# Designing a minibinder for a beta-hydroxyacyl-ACP dehydratase

The target is a beta-hydroxyacyl-ACP dehydratase from an Elusimicrobiota bacterium, an enzyme of fatty acid synthesis. The site combines an exposed strand edge with a neighbouring surface of helix and loops. All structures and binding outcomes here are computed, not measured.

Target sequence, possibly one domain of the protein: MALKPEDIPVQELLPHRWPAIMIDALLEACPERGVAAKTFRRQDYGLDGDAVCESALVECVAQTTAAFFGYNCRSKPGGSGLGFLAGLSSFSFSRRARVNEPLVIEAQVIRALGPMFIVKGRVLAGQESVAEGEIKIYLQNEKV

Starting binder, 76 residues: GAKIFELGDSEYEATVKPSSSGKPIIEADEFLDVKESLRKKGIDATLYLAKSFQKLIKEARKQPNFVLIIRKIKKN

Binder residues 24 to 31 run along the target's A86 to F93, pairing backbone to backbone. The binder's second helix lies across target residues including A20, Y45, E54 and S55. Each variant is made from the current lead and compared with it, and all substitutions are in the binder.

## The second helix and the paired strand

T46Y is predicted to bind more weakly. The threonine sits against the target's H16, A20 and E59, while tyrosine keeps only A20, suggesting that the ring fits this spot poorly.

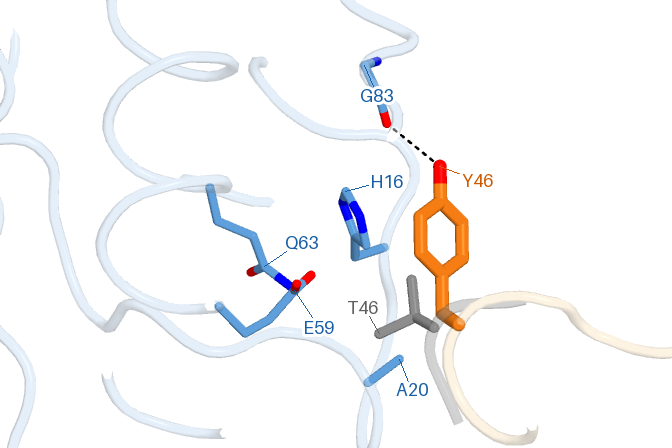
T46Y near target H16, A20 and E59, with the old side chain gray, the new one orange and target residues blue. Only one of the repeated predictions is pictured each time, with dashes for its possible hydrogen bonds; the description keeps to bonds found in a majority of the models.

Together, A28Q and I57N are predicted to be very damaging. In the lead, strand residue A28 hydrogen-bonds through its backbone to target L88, and helix residue I57 rests on target C53, E54 and S55. The variant cannot be placed reliably on the target, and either polar replacement could be responsible.

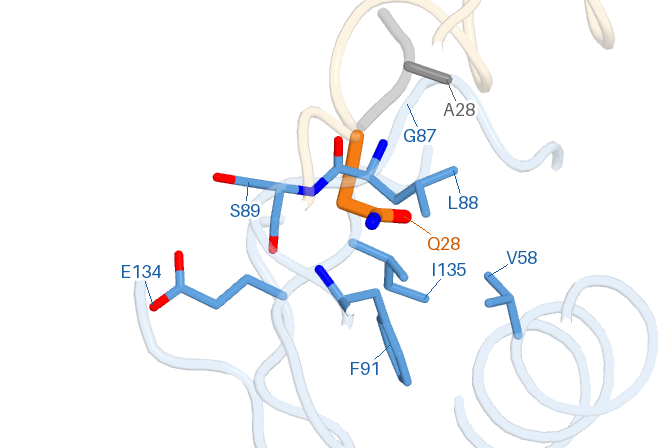
A28Q, laid onto the earlier design's pose, near target G87, L88 and S89.

A45R is predicted to bind more tightly. On the helix, alanine hardly reaches target F84, whereas arginine lies against it and hydrogen-bonds to the backbone of target L85. A long side chain with a hydrogen-bonding tip probably suits this pairing of aromatic ring and exposed backbone. Binder D29 loses its salt bridge to target K136, and binder F31 trades target F84 for L85. This variant becomes the current lead.

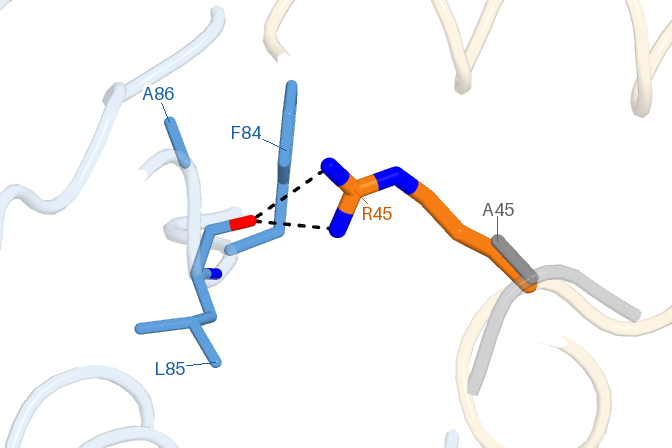
A45R beside target F84, L85 and A86.

With I25T, the design is predicted to bind much worse. Both side chains touch target S90 and S92, but contacts slip nearby, including binder P24 against target F93. Threonine's smaller nonpolar surface may support the paired strands less well.

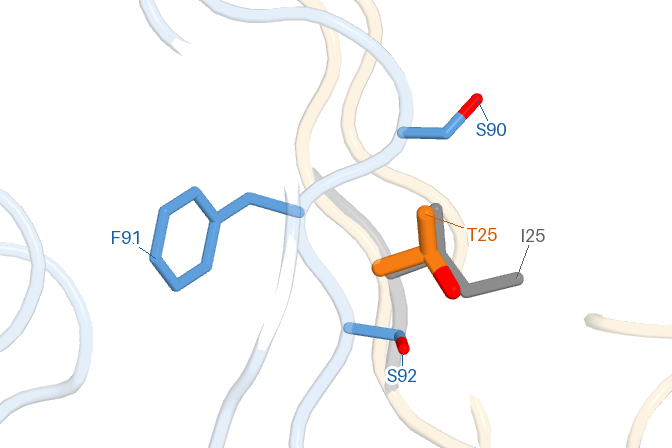
I25T next to target S90, F91 and S92.

A28K is predicted to be very damaging. Its backbone hydrogen bond moves from target L88 to S89, the binder shifts, and binder F31 loses its backbone bond to target A86. The long lysine seems hard to accommodate without disturbing the strand pairing.

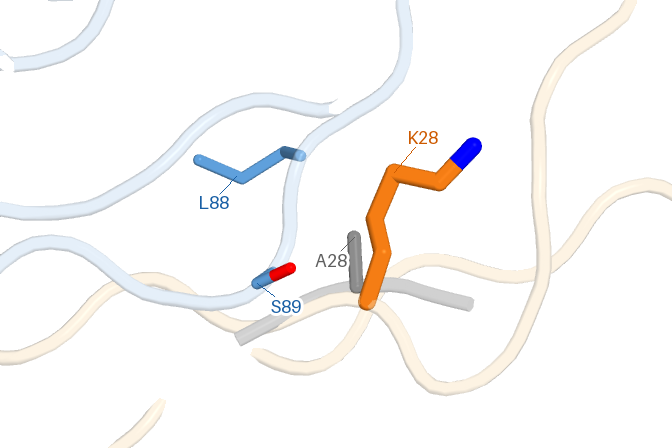
A28K with target L88 and S89.

The I57Y variant is predicted to bind far more weakly. Isoleucine covers target C53, E54 and S55, but tyrosine meets only E54 here. A compact branched side chain may fit this patch better than a flat ring.

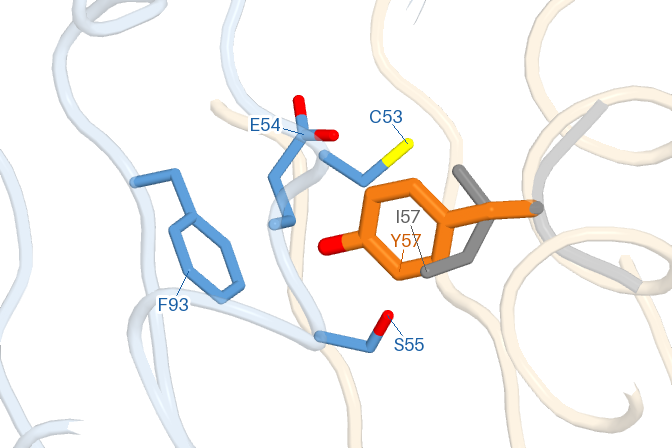
I57Y near target C53, E54 and S55.

I26N is predicted to bind much worse. The isoleucine nestles against target L88 and F93 while its backbone pairs with target F91. With asparagine, no dependable binding arrangement emerges, plausibly because a polar amide is a poor partner for those hydrophobic side chains.

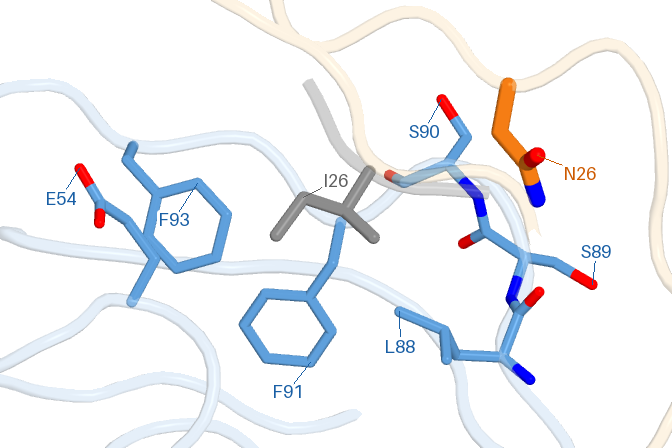
I26N, laid onto the earlier design's pose, near target L88, F91 and F93.

## The loops around the strand and helix

The combination of A28T and E30Y is predicted to be very damaging. T28 keeps the backbone pairing with target L88 and adds hydrogen bonds to target L88 and K136. Loop residue E30 only grazes the target, while Y30 leans on its M116 and K136. These added contacts do not explain the outcome, and the substitutions cannot be judged separately.

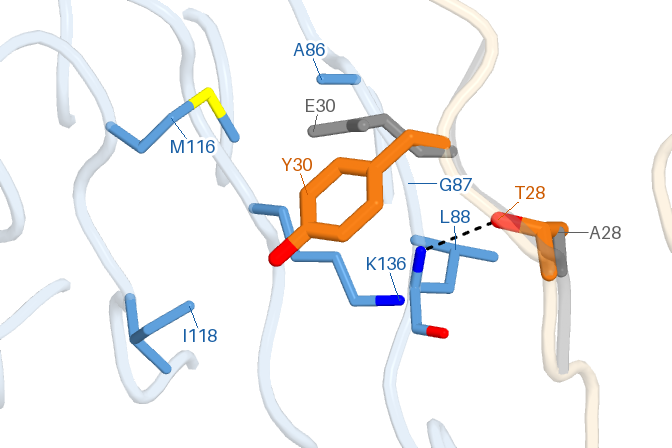
A28T and E30Y near target L88, M116 and K136.

D29A with F66Y is predicted to bind far more weakly. Loop position 29 makes little contact either way, and Y66, on another strand, gains a hydrogen bond to target E54. Elsewhere, binder P24 and L32 lose their side-chain contacts with target F93 and Y138, respectively. Which substitution causes this is unclear.

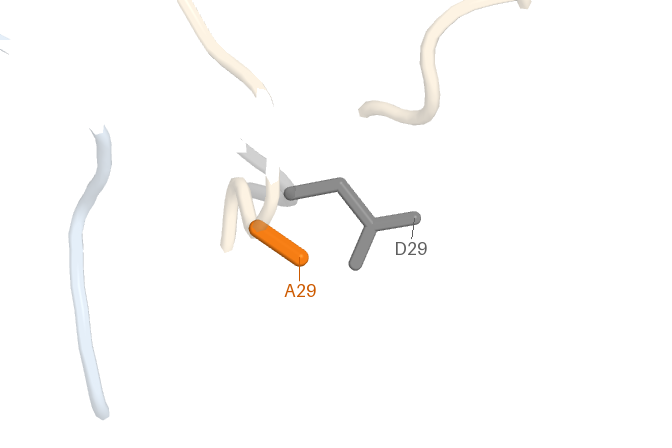
D29A, with no target residue close enough to be drawn.

D44S is also predicted to bind much worse. Just before the helix, aspartate only brushes target A20, and serine only brushes target H16. Yet the binder shifts, bringing its Y48 against target S55 and V58. The aspartate may help position the helix, perhaps by capping its first turn.

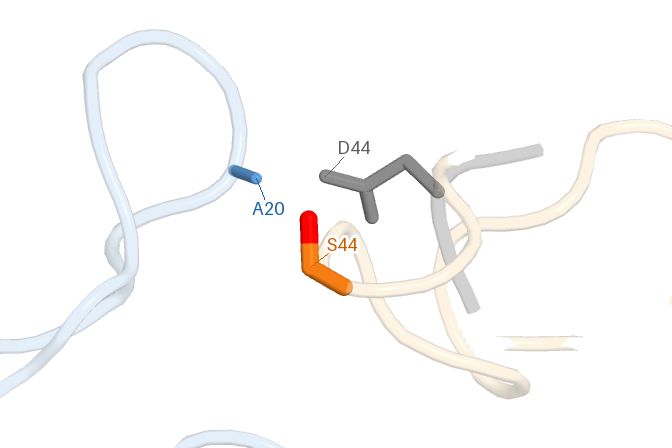
D44S near target A20.

## Along the target's strand edge

I26L and F31L together are predicted to be tolerated, with binding about unchanged. L26 keeps the contacts with target L88, F91 and F93 and also reaches target E54. In the loop, L31 gives up target L88 but still covers target L85, A86 and G87. Keeping both positions hydrophobic seems to preserve the fit. The pair is not carried forward.

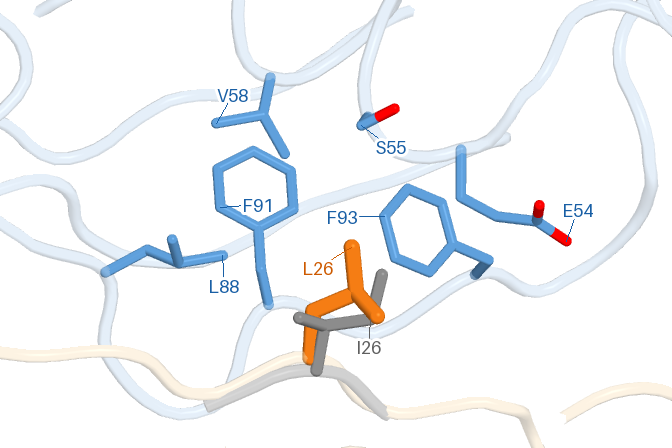
I26L among target E54, L88, F91 and F93.

P24I is predicted to bind more weakly. Both residues lie against target F93 and share a backbone hydrogen bond with it, so the contacts offer no explanation. Proline's rigidity may help shape the loop entering the strand.

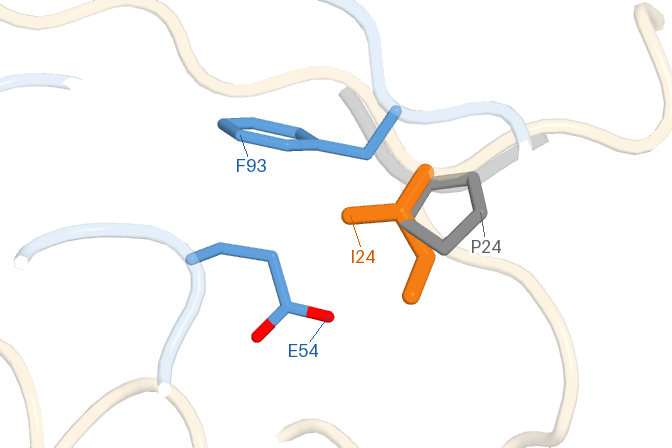
P24I near target E54 and F93.

For E30W, the prediction is much weaker binding. Glutamate skims target A86, G87, M116 and K136, whereas tryptophan settles on target L85 and L88. The extra packing does not account for the loss, though a negative charge near target K136 may be useful.

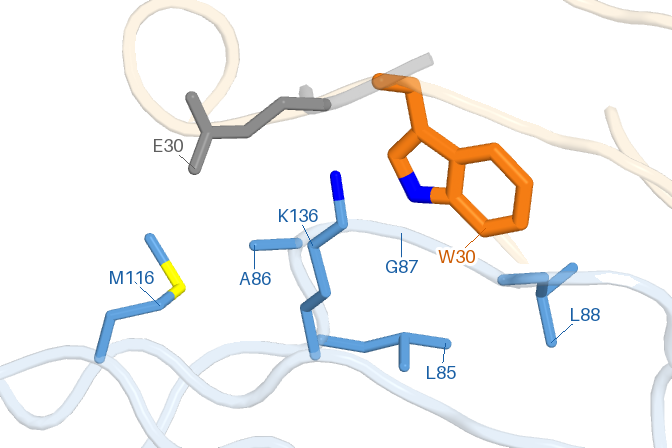
E30W near target L85, L88 and K136.

E30M is likewise predicted to be very damaging. Methionine contacts target L85 and A86 and bonds to the A86 backbone, while binder F31 and R45 lose their hydrogen bonds to target A86 and L85, respectively. Every replacement tried here removes the charge and adds nonpolar surface, which this loop appears not to suit.

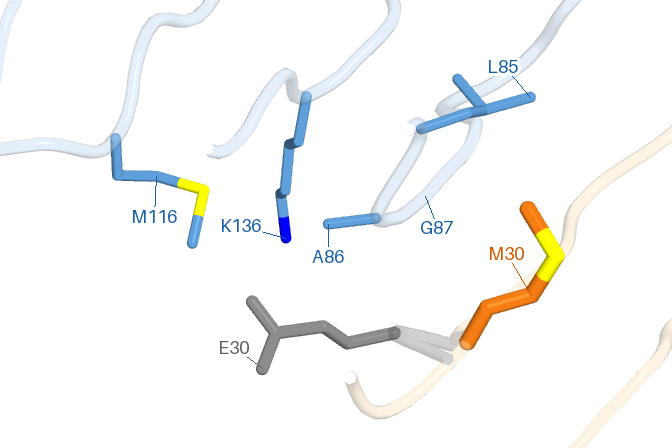
E30M near target L85, A86 and K136.

P24L is predicted to bind far worse. Leucine retains proline's contacts with target F93 and extends to target E54, while binder I57 loses target C53 and S55. As with isoleucine, the missing proline ring may matter, and leucine may also crowd the helix.

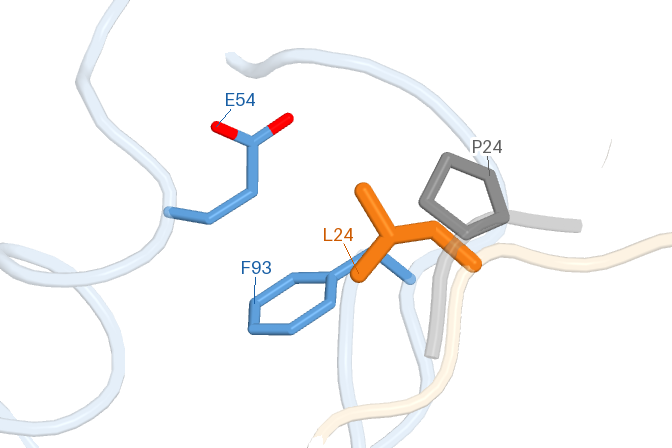
P24L beside target E54 and F93.

## The helix face and its neighbours

Combining I25W with I57Y is predicted to bind much more weakly. W25 touches target S92 but loses S90. This time Y57 reaches target C53, E54 and S55, so missing contacts cannot be the whole story for tyrosine. Since I57Y is already predicted to be very damaging alone, the tryptophan's effect is unknown.

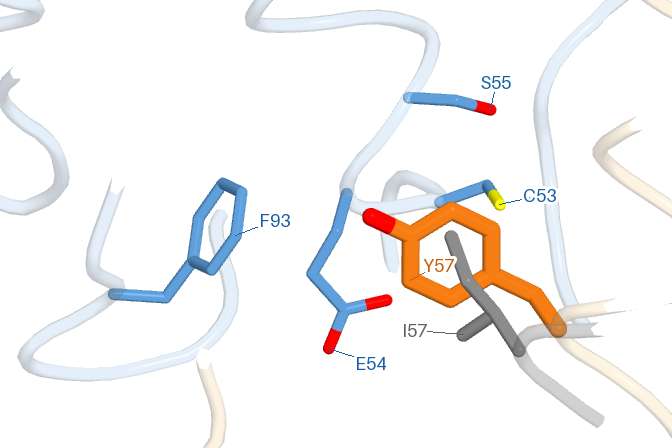
I57Y in the double variant, with target C53, E54 and S55.

F53M is predicted to be damaging. Both side chains extend from the helix onto target S55, so that contact does not distinguish them. The rigid ring may fill the space better than flexible methionine.

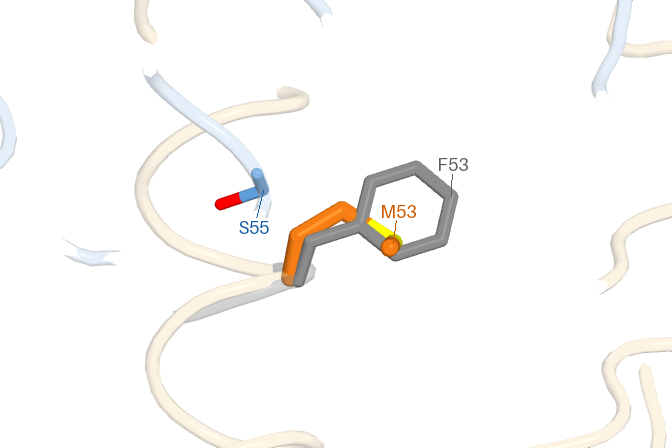
F53M beside target S55.

F31L with A50I is predicted to be advantageous. L31 again keeps target L85, A86 and G87. On the helix, A50 touches only target Y45, but I50 also reaches target M22, A56 and E59 and makes a backbone hydrogen bond to target S55. Binder T46 and L47 gain hydrogen bonds to target E59 and Y45, respectively. Isoleucine filling unused space is a plausible reason for the gain, although neither substitution is tested alone. Both are kept.

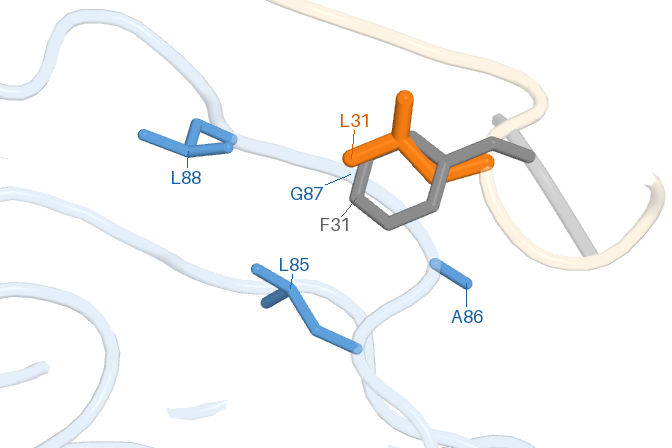
F31L against target L85, A86, G87 and L88.

## The whole interface

The best design carries F31L, A45R and A50I. It is predicted to bind much more tightly than the starting binder, and its modelled interface is well defined.

Final sequence: GAKIFELGDSEYEATVKPSSSGKPIIEADELLDVKESLRKKGIDRTLYLIKSFQKLIKEARKQPNFVLIIRKIKKN

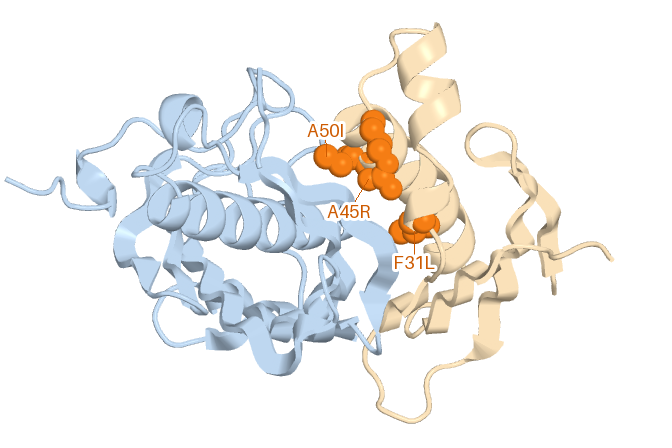
The final complex, with the target pale blue, the binder pale orange and the side chains that differ from the start as orange spheres.

Along the strand edge, the predictions favor backbone pairing with target A86, L88, F91 and F93. On the binder, that goes with proline at 24, isoleucine at 25, a hydrophobic side chain at 26, small alanine at 28, glutamate at 30 and leucine or phenylalanine at 31.

On the binder's helix, they favor arginine at 45 to reach target F84 and L85, threonine at 46 by target E59, phenylalanine at 53 and isoleucine at 57. Isoleucine at 50, against target M22, Y45 and A56, is favored in combination with L31. Binder D44 is worth keeping despite its scant contact.

The predictions disfavor polar replacements at binder positions 25 and 26, lysine at 28, large nonpolar side chains at 30, tyrosine at 46 or 57, and loss of the proline at 24. Extra contacts alone are a poor guide on this target, since several variants add them and are still predicted to bind worse.